# Side-chain swaps in an antibody Fv against a bacterial MOSC domain-containing protein

Target: MQEQERAEITIEKGITGDLRGSQAGRQITILCESSWQNTCDEVNTELPWTTRRVNLLVDGVEFGEGDVGKTIRIGEVRLEITQETYPCSLMDKQHQGLRDALTPKWRGGVCCNVLSAGSIQVGDRVEID

Starting Fv: VH: QVQLRESGPGLVKPSQTLSLTCTVSGDSVNKGNVIWNWIRQRPGRGLEWIGYILNGEFINYNPSLRSRIAISLETAKNQLSLRLSSVSAADTAIYYCARETLIIREEESTLAIEFWGQGTLVTVSS VL: DIQMTQSPSSLSASVGDRVTITCRASHNIRNDLNWYQQKPGKAPKLLIYAASNLQSGVPSRFSGSGSRTDFTLTISSLQPEDFAAYYCQQDDSRSDTFGQGTRLEIK

Backbone model:
């Protein structure tokens, strides 16, 4: 997975080019930078966040079960949090213990539906209602 | 369509190195989050996992064979390679390359080996 | 190391029979268990993934169940084309360990 500076988000397909983006309940996946750092600290290694294979990395917010149904705003884009993103065994194929380290406290990230489309870029402000 | 085909010598002498290639068509061996596996089946025996390479970077081998295995990708030729050193008659088998992929499910994905080559027989004999 | 033990190692049955094959893991593998069918002279074919999910194109007479350490593949009404070897495989760890296999023969 390669990092990108900009992305186009659509109601129909999530991030342009993402094979999972049309799947209801899981159009966009978001990882919190603090969660990723805590995970890497727990397994005592430094891995790029793209190891998690989520669409967006965000800073300054954290997610939990109480946030289901809330809206994430990034410019004109609106995303509805639907559930946590469950880690699977692909995580351990990359580093032993990574799956378990991602499991508590929704560290693995959240899944979202797209409520409104738009363009986003690195550095955009992220807010939760 | 993704297709995999194993190739290499059909006969290898004891103590030599077995070298196989798997040619991939219809997709790139350098595709992210795809796990490339080697699996063998000795005569009259079941399937035995040899090892994998993931993202060209993460490698793991069957502990019973680890000291003798090297798996790599040759991206210029779109190939997966297996080397098995110091072979004996016990290494006579059909060798498969296989692609392990994420099967996308509603809320979580899972791994399974969806694509298999047809297999190639390697005989170790003097 | 996670060991996978299949039972039985071979089995004879008639067309129309209900067939059950079991697979036991030495450790808790959640639902990270796949089932494969291998016909003579052919490469293995994925039947069931994540313990109970049918792969596309697999007949509904095949089903899988179980979790943690004990798993079952069931063929509800055996057909002539089901004569094959069957393998379970775990993908919970960094290894892709297979069971020893079950050879299903037609009486």
């Amino acid at each position: 997975m390669q990092e990108q500076e900009r992305a186009e988000i659509t109601i129909e397909k999530g991030i342009t080019g993402d094979l999972r983006g049309s799947q209801a309940g899981r159009q966009i996946t978001i990882l919190c930078e603090s969660s990723w750092q805590n995970t890497c600290d727990e397994v005592n290694t430094e891995l790029p966040w793209t190891t998690r294979r989520v669409n967006l990395l965000v800073d300054g917010v954290e997610f939990g079960e109480g946030d289901v149904g809330k809206t994430i705003r990034i410019g004109e884009v609106r995303l509805e949090i639907t559930q946590e993103t469950y880690p699977c065994s692909l995580m351990d194929k990359q580093h032993q213990g990574l799956r378990d380290a991602l499991t508590p406290k929704w560290r693995g990230g959240v899944c979202c539906n797209v409520l409104s489309a738009g363009s986003i870029q690195v550095g955009d402000r992220v807010e939760i209602d | 369509q993704v297709q995999l085909r194993e190739s290499g010598p059909g006969l290898v002498k004891p103590s030599q190195t077995l070298s196989l290639t798997c040619t991939v068509s219809g997709d790139s061996v350098n595709k992210g989050n795809v796990i490339w596996n080697w699996i063998r089946q000795r005569p009259g025996r079941g399937l035995e996992w040899i090892g994998y390479i993931l993202n060209g970077e993460f490698i793991n081998y069957n502990p019973s064979l680890r000291s003798r295995i090297a798996i790599s990708l040759e991206t210029a030729k779109n190939q997966l390679s297996l080397r098995l050193s110091s072979v004996s008659a016990a290494d006579t088998a059909i060798y498969y390359c296989a692609r392990e992929t994420l099967i996308i499910r509603e809320e979580e994905s899972t791994l399974a080996i969806e694509f298999w080559g047809q297999g190639t027989l390697v005989t170790v004999s003097s | 190391d996670i060991q996978m033990t299949q039972s039985p190692s071979s089995l004879s049955a008639s067309v129309g029979d209900r067939v059950t094959i079991t697979c036991r893991a030495s450790h808790n593998i959640r639902n990270d268990l796949n089932w494969y069918q291998q016909k003579p002279g052919k490469a293995p074919k994925l039947l069931i993934y994540a313990a109970s999910n049918l792969q596309s194109g697999v007949p509904s007479r095949f089903s899988g169940s179980g979790s943690r350490t004990d798993f079952t593949l069931t063929i509800s009404s055996l057909q002539p084309e089901d004569f094959a070897a069957y393998y379970c495989q775990q993908d919970d760890s960094r290894s892709d360990t297979f069971g020893q296999g079950t050879r299903l023969e037609i009486k």

The site comprises helical residues S89, L90, D92, K93, Q94, R99 and D100, strand residues including Q83, and loop residues including R20, Q23, R26, R53 and Y86. All structures and effects come from computation, and none is confirmed by experiment. Numbering is sequential along each chain. Antibody residues are marked heavy-chain or light-chain, and unmarked residues belong to the target. Each mutant is built on and compared with the reference, the best design so far.

## Heavy-chain N55D

Heavy-chain N55, in CDR-H2, only grazes Q94. The swap strengthens predicted binding and enters the reference. The aspartate forms a salt bridge with R53, so the gain likely comes from adding a complementary charge without adding bulk.

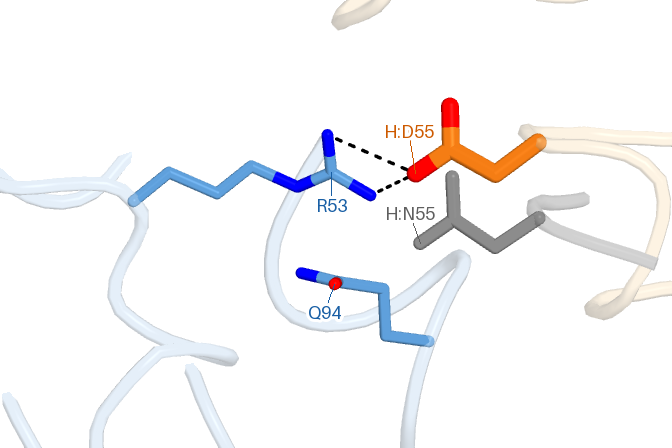
Heavy-chain N55D near R53 and Q94, with the old side chain gray, the new one orange and target residues blue. The close-ups each come from a single predicted structure, whose polar contacts are dashed; the description keeps to bonds found in a majority of the models.

## Heavy-chain I35W+S109D+L111W

Heavy-chain I35 (CDR-H1) rests against K93. In CDR-H3, heavy-chain S109 skims R26 and C88, while heavy-chain L111 contacts L90 and K93. Predicted affinity falls. The aspartate pairs with R20 and R26 and both tryptophans reach L90, but heavy-chain Y52 loses its hydrogen bond to the K93 backbone. The large rings may crowd this helix.

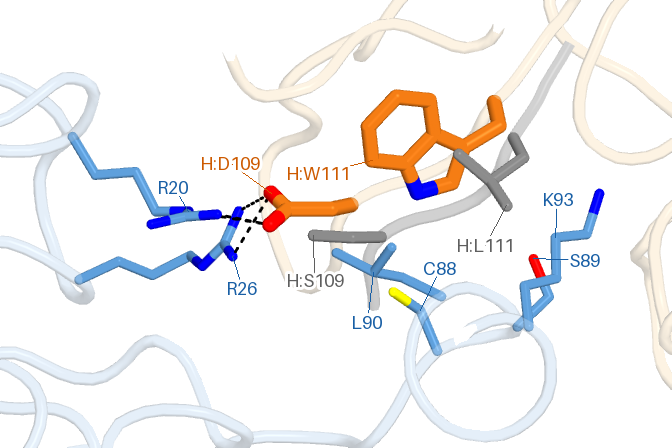
Heavy-chain L111W+S109D with R20, R26, L90 and K93.

## Heavy-chain I104W

Heavy-chain I104, in CDR-H3, lies against R20. Modelled binding comes out about equal to the reference, which is retained. The tryptophan lies against Q23 and R26 instead, apparently trading one contact surface for another of similar value.

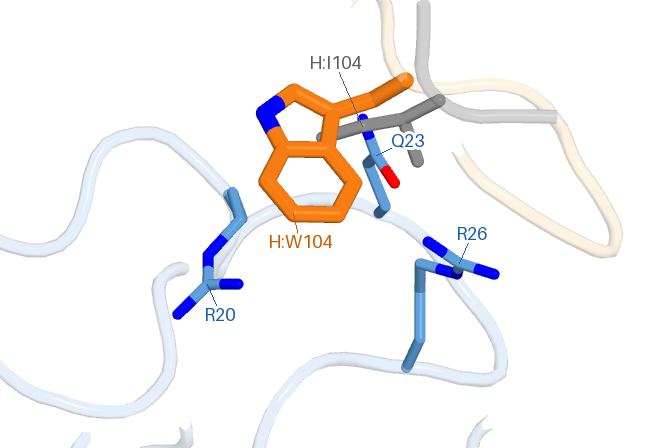
Heavy-chain I104W with R20, Q23 and R26.

## Heavy-chain E107H+S109T

In CDR-H3, heavy-chain E107 brushes R26, Q83 and Y86, and heavy-chain S109 brushes R26 and C88. This form is predicted to perform on a par with the reference and is not kept. Both replacements remain marginal to the interface, which may explain the indifference.

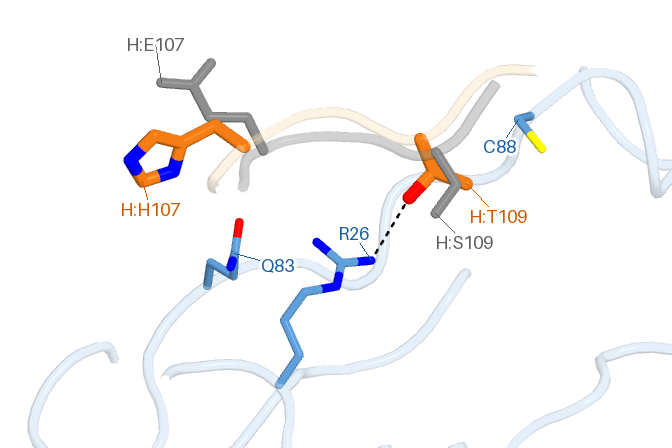
Heavy-chain E107H+S109T with R26, Q83 and C88.

## Light-chain D91T+D96T

In CDR-L3, light-chain D91 hydrogen-bonds through its backbone to S89, and light-chain D96 forms a salt bridge with K93. The mutant appears to bind just as tightly in the model and is set aside. K93 loses its salt bridges to light-chain D96 and heavy-chain E100. Light-chain T91 keeps the backbone bond and adds a hydrogen bond to K93, perhaps compensating.

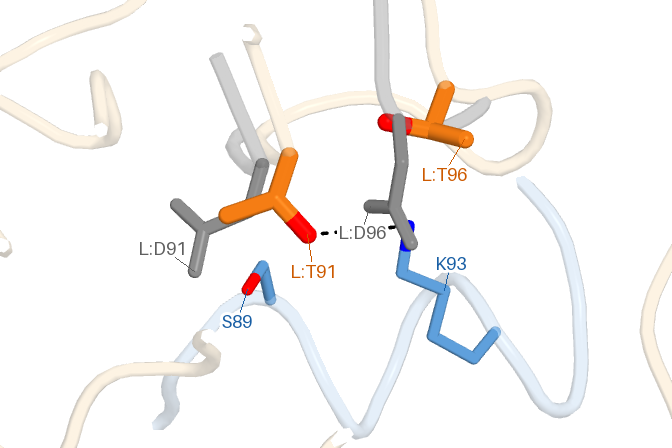
Light-chain D91T+D96T with S89 and K93.

## Heavy-chain N33W+Y52F + light-chain D96G

Heavy-chain N33 (CDR-H1) hydrogen-bonds to R53, heavy-chain Y52 (CDR-H2) bonds to the K93 backbone, and light-chain D96 pairs with the K93 charge. The swaps leave predicted binding as is, and the reference stands. Those polar links disappear, but the tryptophan covers R20, R53 and L90, the phenylalanine stays against K93, and light-chain R94 bonds to the K93 backbone. Gains and losses may cancel.

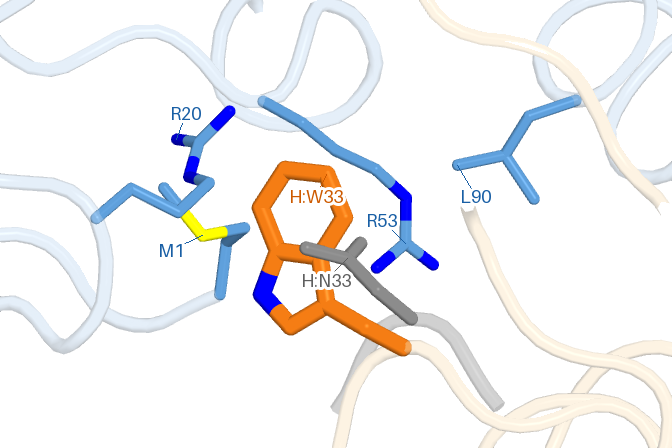
Heavy-chain N33W with R20, R53 and L90.

## Heavy-chain I104W+E107G+L111M

Heavy-chain I104 contacts R20, heavy-chain E107 skims R26, Q83 and Y86, and heavy-chain L111 meets L90 and K93. Computed affinity rises, and all three swaps join the reference. The tryptophan again meets Q23 and R26, the glycine backbone hydrogen-bonds to Q83, and the methionine rests on L90. Because heavy-chain I104W alone is neutral, the gain presumably needs at least one of its partners. Glycine may let the loop settle against the strand.

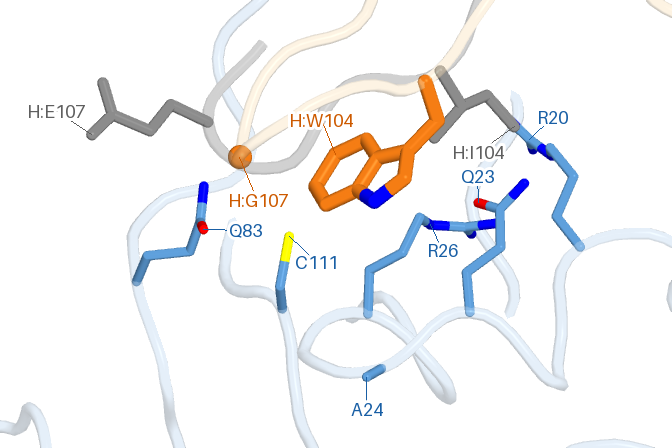
Heavy-chain I104W+E107G with R20, Q23, R26 and Q83.

## Heavy-chain Y52G+W104L+G107P

Heavy-chain Y52 lies along K93 and bonds to its backbone, heavy-chain W104 covers Q23 and R26, and heavy-chain G107 bonds to Q83. Predicted binding comes out weaker than for the reference. The new glycine makes no lasting contact, the leucine turns to R20, and the proline engages R26 and Y86. Despite new salt bridges elsewhere, heavy-chain I35 and L102 leave L90, so poorer packing around the helix is a plausible cause.

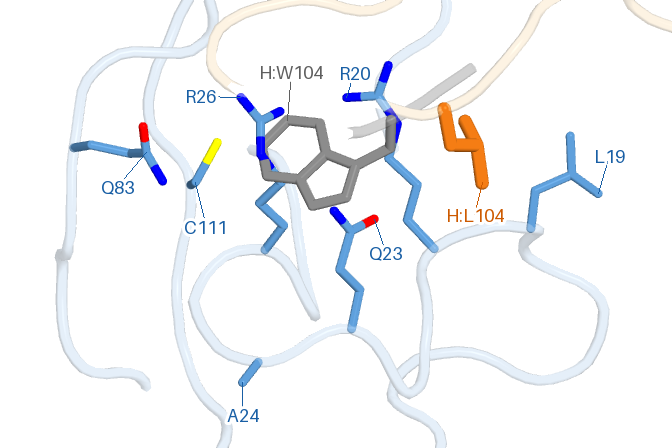
Heavy-chain W104L with R20, Q23 and R26.

## Light-chain R30T

Light-chain R30, in CDR-L1, forms a salt bridge with D100 and lies against R99 despite their like charges. This form performs worse than the reference in the prediction. Threonine holds neither contact, and heavy-chain L102 slips off L90. The arginine's contacts seem to outweigh any repulsion.

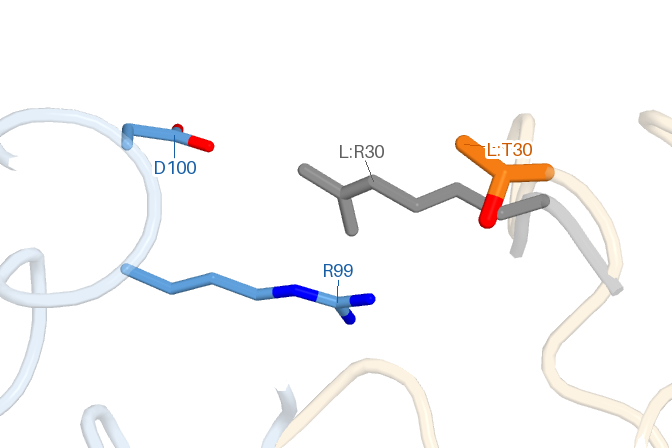
Light-chain R30T with R99 and D100.

## Heavy-chain D55F + light-chain R30K

Heavy-chain D55 pairs with R53, and light-chain R30 with D100. The mutant is expected to bind far less tightly. The phenylalanine touches R53 and Q94 but offers no charge, while the lysine stays near the like-charged R99 without bridging to D100. Heavy-chain N33 and Y52 lose their hydrogen bonds, and heavy-chain L102 leaves L90. The broken salt bridges probably contribute, though their shares cannot be separated.

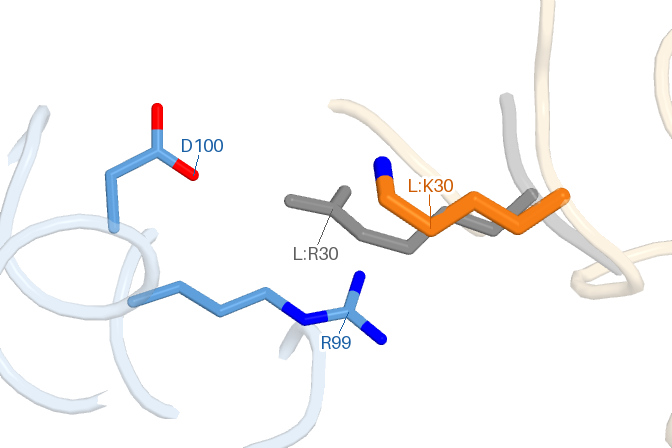
Light-chain R30K with R99 and D100.

## Heavy-chain E108K+S109D

In CDR-H3, heavy-chain E108 rests on Y86 and heavy-chain S109 grazes C88. The pair strengthens predicted binding and is carried forward. The lysine preserves the Y86 contact, and the aspartate forms a salt bridge with R20. That bridge is a plausible contributor, but neither swap is tested alone, and heavy-chain S109D also features in the weaker mutant with two tryptophans.

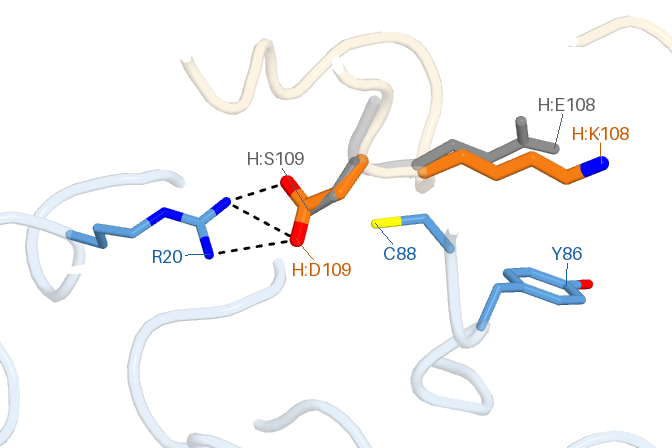
Heavy-chain S109D+E108K with R20, Y86 and C88.

## Heavy-chain N33K+D55G+G107D

Heavy-chain N33 bonds to R53 and touches L90, heavy-chain D55 pairs with R53, and heavy-chain G107 bonds to Q83. Modelled affinity falls sharply. The lysine turns to Q94, the glycine loses contact, and the aspartate only skims Q83. Heavy-chain I35 and L102 also leave L90. Stripping R53 of its polar partners while introducing a positive charge nearby is likely costly.

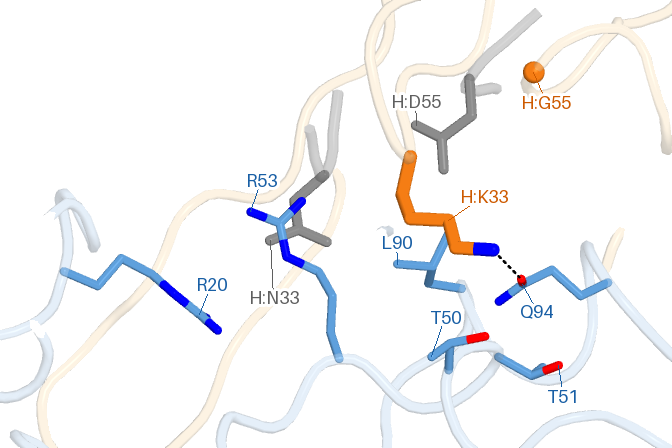
Heavy-chain N33K+D55G with R53, L90 and Q94.

## Heavy-chain L54Q+W104H+M111E

Heavy-chain L54 (CDR-H2) contacts L90 and Q94, heavy-chain W104 contacts Q23 and R26, and heavy-chain M111 contacts L90. Computed binding comes out far weaker than for the reference. The complex cannot be placed reliably, so contacts offer no explanation. Chemically, glutamine and glutamate would be poor partners for the nonpolar L90.

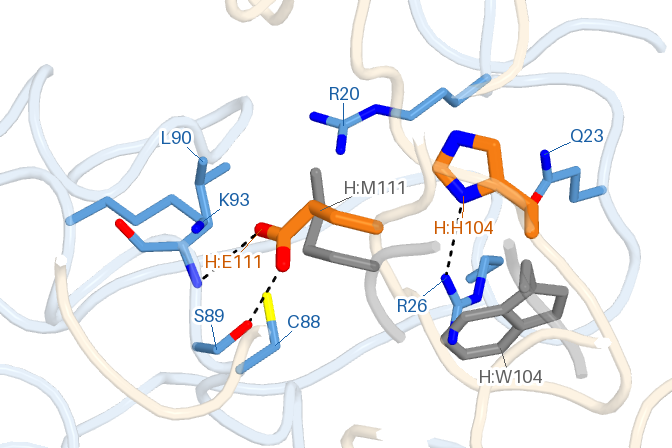
Heavy-chain W104H+M111E with Q23, R26 and L90.

## Heavy-chain I35E+G107Q + light-chain R94H

Heavy-chain I35 meets L90 and K93, heavy-chain G107 bonds to Q83, and light-chain R94 (CDR-L3) lies against D92 and Q96. This form is predicted to perform worse than the reference. The glutamate bridges to K93 but gives up L90, the glutamine keeps the Q83 bond, and the histidine retains only Q96. Heavy-chain Y52 also loses its hydrogen bond. The new bridge apparently cannot repay these losses.

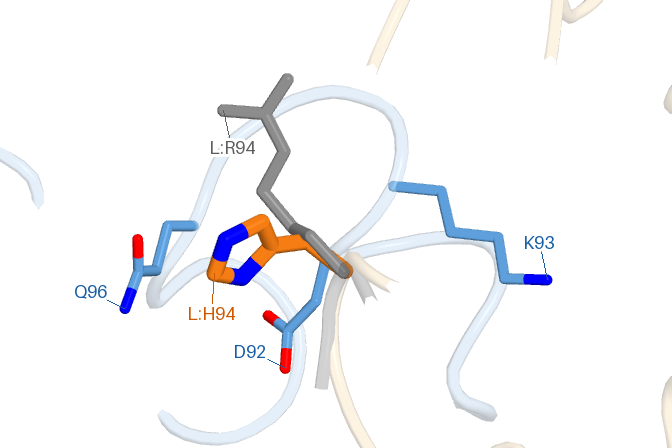
Light-chain R94H with D92, K93 and Q96.

## Heavy-chain L54D+F58V+W104Y

In CDR-H2, heavy-chain L54 touches L90 and Q94, and heavy-chain F58 touches Q94. Heavy-chain W104 covers Q23 and R26. The mutant appears to bind less tightly in the model. The valine and tyrosine keep their predecessors' partners, and heavy-chain D109 switches from R20 to R26. The new aspartate bonds to R53 and Q94 but abandons L90, again suggesting that charge pairs do not replace nonpolar cover there.

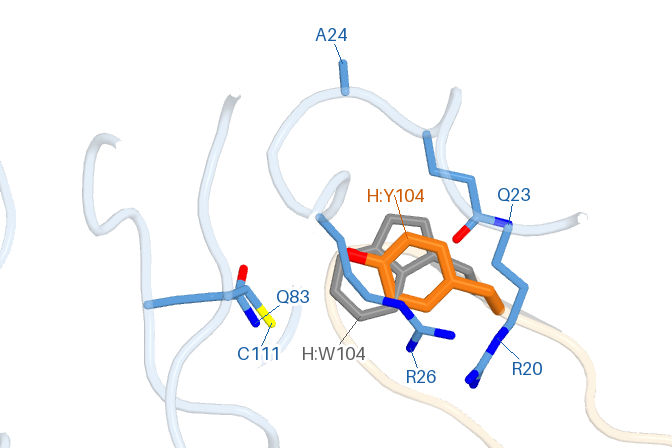
Heavy-chain W104Y with R20, Q23 and R26.

## The resulting design

The best design carries heavy-chain N55D+I104W+E107G+E108K+S109D+L111M with an unchanged light chain. Its interface is confidently modelled, and its predicted binding is far stronger than at the start.

Final Fv: VH: QVQLRESGPGLVKPSQTLSLTCTVSGDSVNKGNVIWNWIRQRPGRGLEWIGYILDGEFINYNPSLRSRIAISLETAKNQLSLRLSSVSAADTAIYYCARETLIWREGKDTMAIEFWGQGTLVTVSS VL: DIQMTQSPSSLSASVGDRVTITCRASHNIRNDLNWYQQKPGKAPKLLIYAASNLQSGVPSRFSGSGSRTDFTLTISSLQPEDFAAYYCQQDDSRSDTFGQGTRLEIK

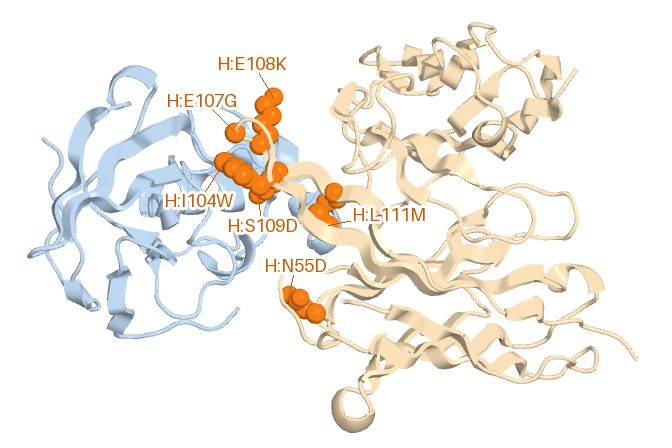
The final complex, with the target pale blue, the Fv pale orange and side chains that differ from the start as orange spheres.

## What the predictions favor

The predictions favor a nonpolar core ringed by complementary charges. L90 is best covered by medium-sized hydrophobic side chains at heavy-chain 35, 54, 102 and 111. K93 sits against an aromatic ring at heavy-chain 52 and among polar partners, although its bridge to light-chain D96 appears replaceable.

Around this core, single swaps support aspartate at heavy-chain 55, facing R53, and arginine at light-chain 30, facing D100. Light-chain D32 and D92 pair with R99. Combined swaps support aspartate at heavy-chain 109 for R20 and glycine at heavy-chain 107 beside Q83, while heavy-chain 104 accepts isoleucine or tryptophan.

The changes to avoid are removing the partners of R53 or D100 and, on the evidence of combined swaps, surrounding L90 with acidic residues or crowding it from heavy-chain 35 and 111 with tryptophans. An added salt bridge is no guarantee of stronger predicted binding when packing is lost in exchange.